Engineer: An aspartate on a target helix takes hydrogen bonds from two loops of our nanobody. The target is the ATP-cone domain of Escherichia coli anaerobic ribonucleoside-triphosphate reductase.

Target: PHVMKRDGCKVPFKSERIKEAILRAAKAAEVDDADYCATVAAVVSEQMQGRNQVDINEIQTAVENQLMSGPYKQLARAYIEYRHDRDIER

Starting nanobody: DVQLVESGGGLVQAGGSLRLSCAASGFTFSSYTMYWGRQAPGKGREWVSGIGGSTGRTYYADSVKGRFTISRDNAKNTLYLQMNNLKPEDTALYYCARVESSEDIRAYWGQGTQVTVSS

A model of the two together, with the target as the first chain:
């Protein structure tokens, strides 16, 4: 699938970018668990299967939902705060 | 080619137990973080439990913590999920998946094995 960014550009969907965003939030939340972060990225990537094109906001929401159901609530909170700050800085 | 084949599902009464297996082939099983996911009818996919490749560290979703145990046997290239004290809300198609560490492509998964918990 491809990701539709906020500026209208399309890029190939890459789970590594999702994993990197989660890892940054995990660092901010002092969660030292790279394996879990990679797992969430993989699950979100699976959810986007069969989609031709995915809005970046759909991806961010899927990540938030996965983190909220998992073992690290502080990571979920940090991830949501990271997304909001980046939106403001645009 | 990467193959993941789930088995061990079935119909069980609430409070019962099942042990799921995931036979892996086509890759160096011991090197990869693996996880179990599930998909209930009409719902999106839900992560259930994961186990690290090199660390062996295990992870559980809040909804299954204390009831499910993930494990792996690297000599047999097999991932397991021991499910105890099953509840009707655990009813789902359970699948195993390999976590990619550096690639953009989605985790590979199998066809799944159905778990149905009757009240």

Analyst: That is target D35, with each chain numbered sequentially rather than by an antibody scheme. All structures and binding outcomes here are computed, not measured.

Engineer: Binder G53, in CDR2, only grazes target D35. Does G53Y help or hurt?

Analyst: It is predicted to help, and this variant becomes the parent sequence. Y53 also just grazes D35. Binder W47 gains contact with target Q66, while binder T33 loses its hydrogen bond to target D35 and binder Y35 its packing against target T39. Replacing flexible glycine may steady the loop.

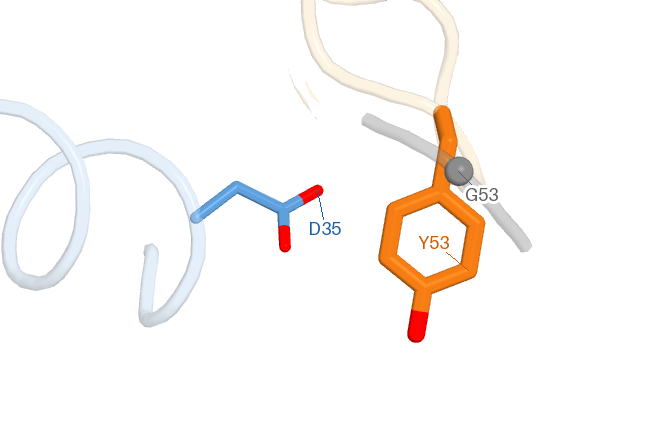
G53Y beside target D35, with the old side chain gray, the new one orange and the target blue. Each close-up shows one of several predicted models, with close polar atoms joined by dashes; the text follows the consensus of the predictions, so the two can differ.

Engineer: Binder T33 brushes target D35 and T39, and Y53 brushes D35. Binder Y59 hydrogen-bonds to target D33 and rests against Y36 and P71. Do T33N, Y53H and Y59N make a better or worse binder?

Analyst: A far worse one, as modelled, with no reliable pose. Losing the ring at 59 is a plausible cause, though this variant cannot separate the replacements.

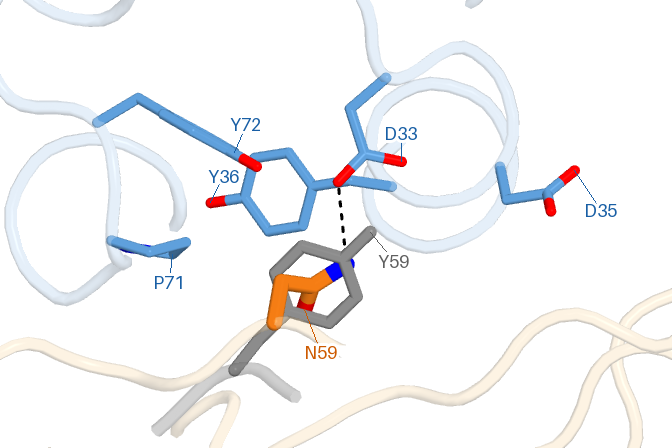
Y59N near target D33, Y36 and P71.

Engineer: Binder I105 lies against target S15. Does I105V, with T33D and Y53G beside target D35, tighten binding?

Analyst: No, predicted binding is far weaker, and the placement is uncertain. The new aspartate may repel D35, and Y53G undoes the earlier gain.

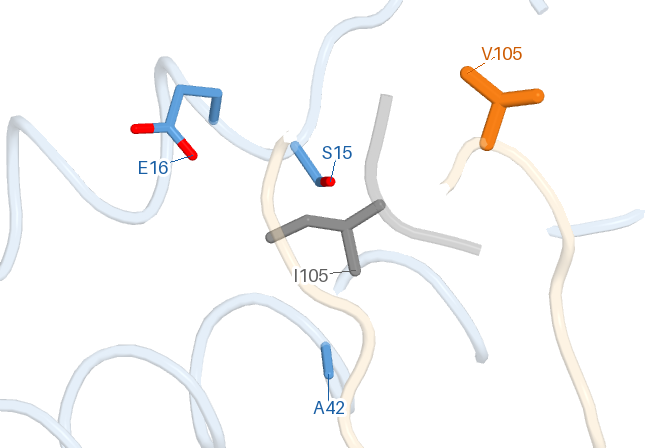
I105V overlaid on the parent pose, near target S15, E16 and A42.

Engineer: Binder E103 contacts target K14. Would E103Y bind better or worse, combined with T33K beside target D35 and Y59S beside target Y36?

Analyst: Far worse than the parent sequence, by prediction. No dependable pose emerges. Serine probably cannot replace the tyrosine's packing, and an acid near K14 is also lost.

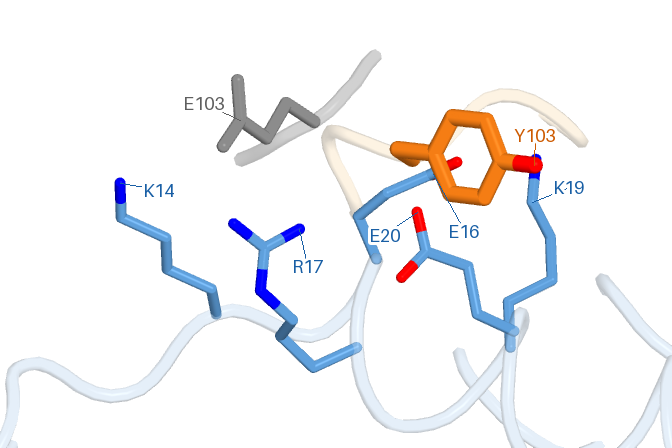
E103Y overlaid on the parent pose, near target K14, E16 and K19.

Engineer: Binder S102 has no stable contact. Assess whether S102G, with T33D and Y53G near target D35, damages binding.

Analyst: It does; predicted binding suffers badly, without a credible pose. Both variants containing T33D and Y53G fare poorly, which casts suspicion on that pair.

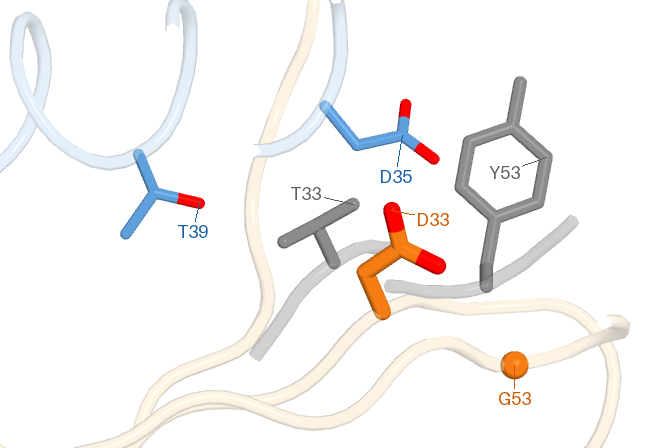
T33D and Y53G near target D35 and T39.

Engineer: Binder T33 and T55 skim target D35, and A107 has no lasting contact. Do T33N, T55N and A107P help or hurt?

Analyst: They help in the prediction, and all three enter the parent sequence. N33 hydrogen-bonds to the backbone of target D35, N55 bonds to target D33 and D35, and P107 sits against target E46 and Q49. Neutral amides can donate hydrogen bonds to this acidic patch, and proline may stiffen CDR3, but the credit cannot be divided.

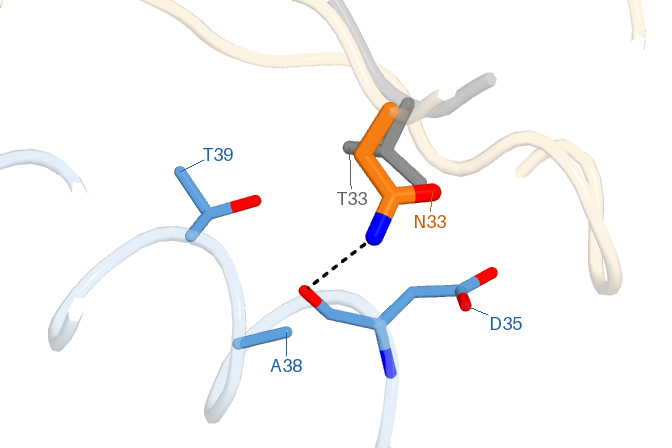
T33N near target D35, A38 and T39.

Engineer: Binder Y35 contacts target T39 and V43 and hydrogen-bonds to E46. Binder S54 and Y59 bond to target D35 and D33, respectively. Does a variant with Y35E, S54H and Y59D bind more tightly?

Analyst: No, binding is expected to be far weaker, with no trustworthy pose. Trading two rings for acids likely sacrifices packing and repels the target's own acids.

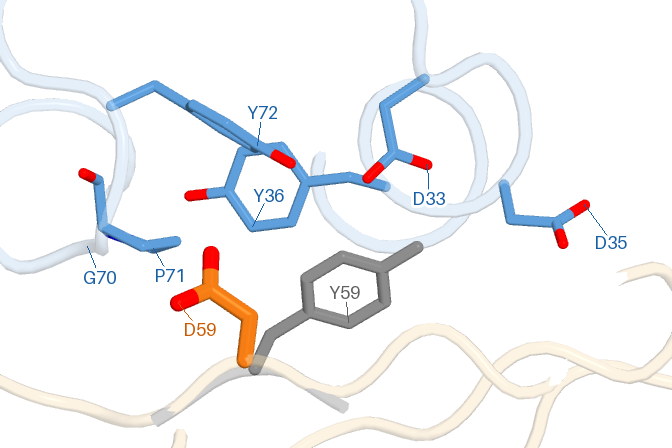
Y59D overlaid on the parent pose, near target D33, Y36 and P71.

Engineer: Binder S54 bonds to target D35, R57 forms a salt bridge with target D33, and I105 now touches target P1 and F13. Would S54K, R57H and I105L bind better or worse?

Analyst: Far worse, as computed, and the placement is unresolved. Disrupting CDR2's polar contacts is a possible explanation.

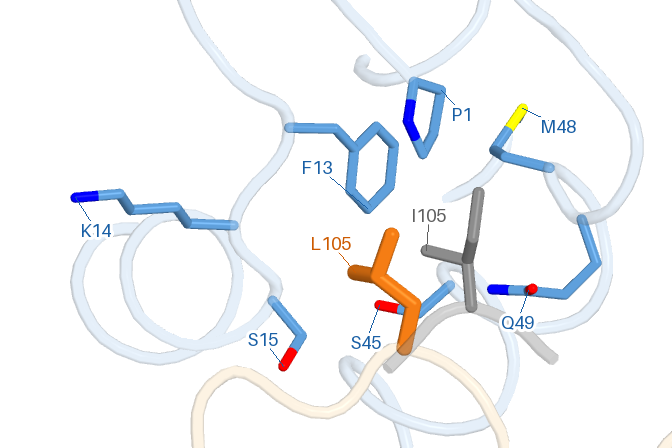
I105L near target P1, F13 and S15.

Engineer: Binder Y35 bonds to target E46, Y53 grazes target D35, and E103 meets target K14. Assess whether Y35E, Y53K and E103Y damage binding.

Analyst: They do; modelled binding suffers severely, with no convincing pose. Glutamate facing E46 is again suspect, though E103Y also recurs from a poor variant.

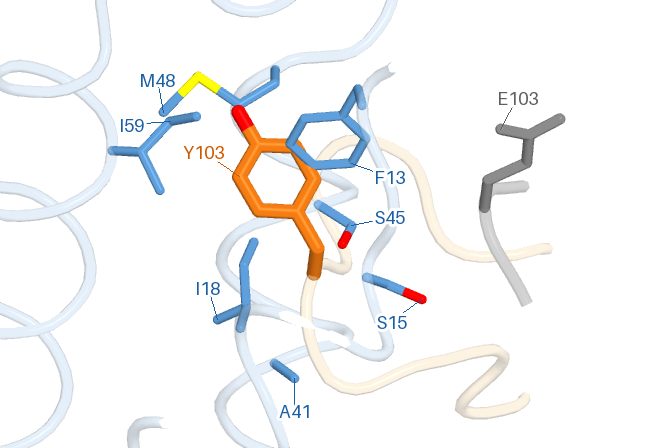
E103Y overlaid on the parent pose, with target F13, S15 and I18.

Engineer: Binder N33 bonds to target D35, P107 rests on target E46 and Q49, and R106 brushes Q49. Do N33T, R106Y and P107A help or hurt?

Analyst: They are predicted to hurt greatly. T33 still hydrogen-bonds to D35 and Y106 leans on Q49, but A107 has no stable contact, and binder S102 loses its bond to target S15. This suggests that N33, P107 or both matter, although R106Y could contribute.

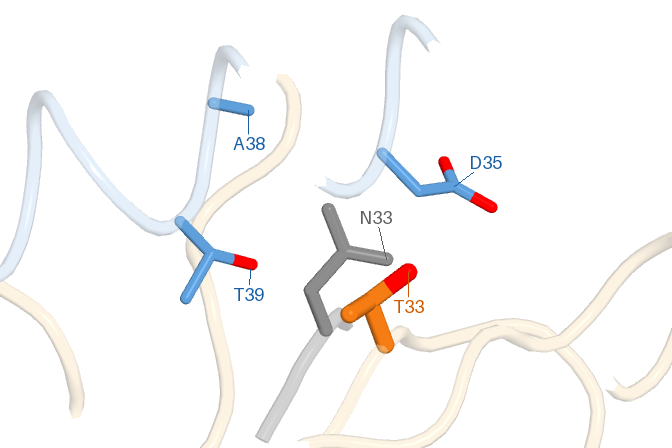
N33T near target D35, A38 and T39.

Engineer: Binder Y35 spans target T39, V43 and E46, S101 skims target S15 and E16, and R106 skims target Q49. Do Y35L, S101G and R106Y make a better or worse binder?

Analyst: A worse one, by prediction. Y106 lies against target S45, E46 and Q49, but L35 only grazes T39 and V43, and G101 grazes target K19. Binder R57 loses its salt bridge, and binder Y95 its bond to E46, though binder W109 gains one. Leucine's shorter reach and missing hydroxyl may outweigh the gains.

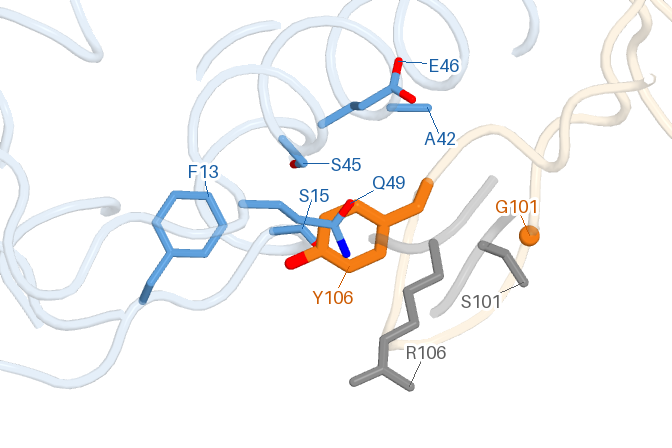
R106Y and S101G, with the parent overlaid on the new pose, near target S15, S45, E46 and Q49.

Engineer: Binder R57 and Y59 both engage target D33, and P107 meets target E46 and Q49. Do R57F, Y59N and P107K tighten binding?

Analyst: No, computed binding is far weaker, with no reliable placement. Losing the salt bridge, the ring or the proline could each be responsible.

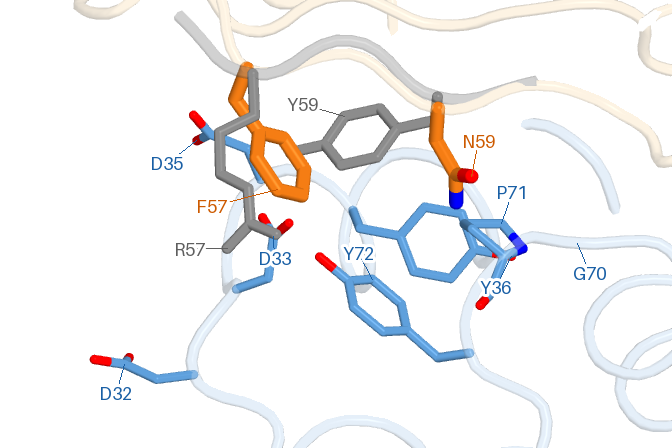
Y59N and R57F overlaid on the parent pose, near target D32, D33, Y36 and P71.

Engineer: Would Y59N alone bind better or worse, given that tyrosine's contacts with target D33, Y36 and P71?

Analyst: Far worse than the parent sequence in the prediction, without a dependable pose. This isolates Y59. Asparagine is probably too short to keep the hydrogen bond while covering Y36 and P71.

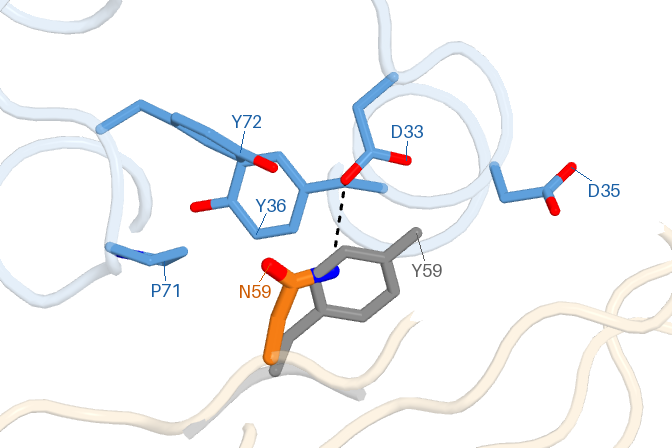
Y59N near target D33, Y36 and P71.

Engineer: Binder V99 nestles against target A38, T39 and A42. Assess whether V99Y damages binding.

Analyst: It does; predicted binding suffers heavily, and no clear pose remains. Valine fits closely against this helix, where a large ring probably lacks room.

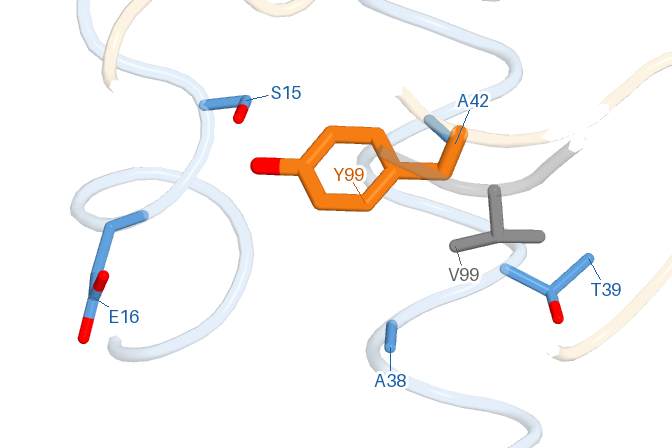
V99Y overlaid on the parent pose, near target A38, T39 and A42.

Engineer: Binder F29, in CDR1, makes no consistent target contact. Does F29V help or hurt?

Analyst: It helps, as modelled, and joins the parent sequence. V29 makes no consistent contact either, while binder I105 and P107 lose their packing against target P1 and Q49, respectively. The contacts do not explain the gain.

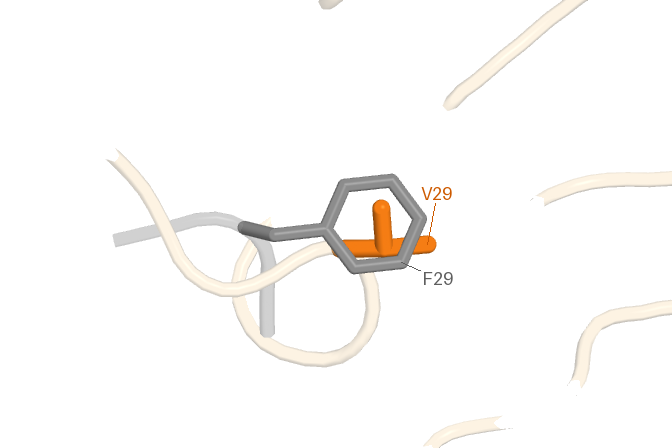
F29V, with no target residue close enough to draw.

Engineer: Binder Y53 lightly touches target D35. Does Y53K make a better or worse binder?

Analyst: Neither; predicted binding stays comparable, so Y53 remains. K53 gains a backbone hydrogen bond with D35, but binder N55 loses its bonds to target D33 and D35, perhaps cancelling the benefit.

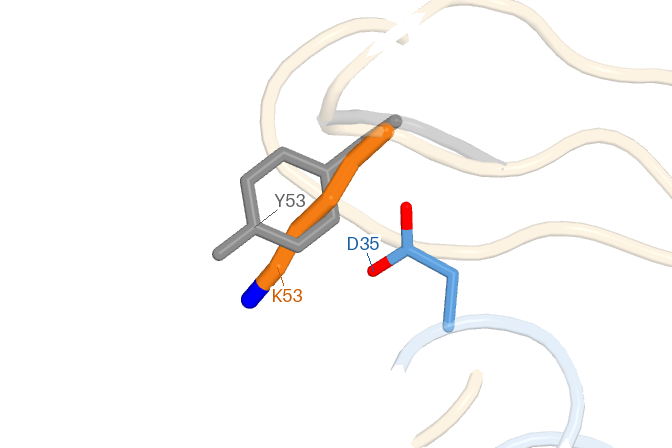
Y53K beside target D35.

Engineer: Which design is best overall?

Analyst: The one carrying F29V, T33N, G53Y, T55N and A107P. It is predicted to bind far better than the start, with moderate confidence in its interface.

Final nanobody: DVQLVESGGGLVQAGGSLRLSCAASGFTVSSYNMYWGRQAPGKGREWVSGIGYSNGRTYYADSVKGRFTISRDNAKNTLYLQMNNLKPEDTALYYCARVESSEDIRPYWGQGTQVTVSS

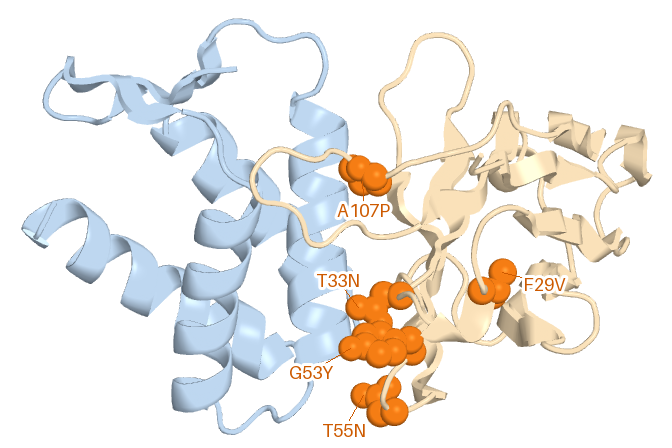
The final complex, with the target pale blue, the binder pale orange and side chains that differ from the start as orange spheres.

Engineer: What does this target want from a binder?

Analyst: The predictions favor hydrogen-bond donors around target D32, D33 and D35, supplied by binder N33, S54, N55 and R57. They favor tyrosine at binder 59, against target D33, Y36 and P71, and compact valine at 99, against the helix; single replacements support both. Binder Y35, R45, Y95, P107 and W109 surround target E46, binder W47 covers target V43, and binder D62 and E103 pair with target K73 and K14, though none of these is tested alone.

The predictions also prefer valine to phenylalanine at binder 29, and tyrosine or lysine to glycine at 53. They disfavor bulk at 99, short polar side chains at 59 and, on evidence from combined replacements only, acids at binder 33 or 35.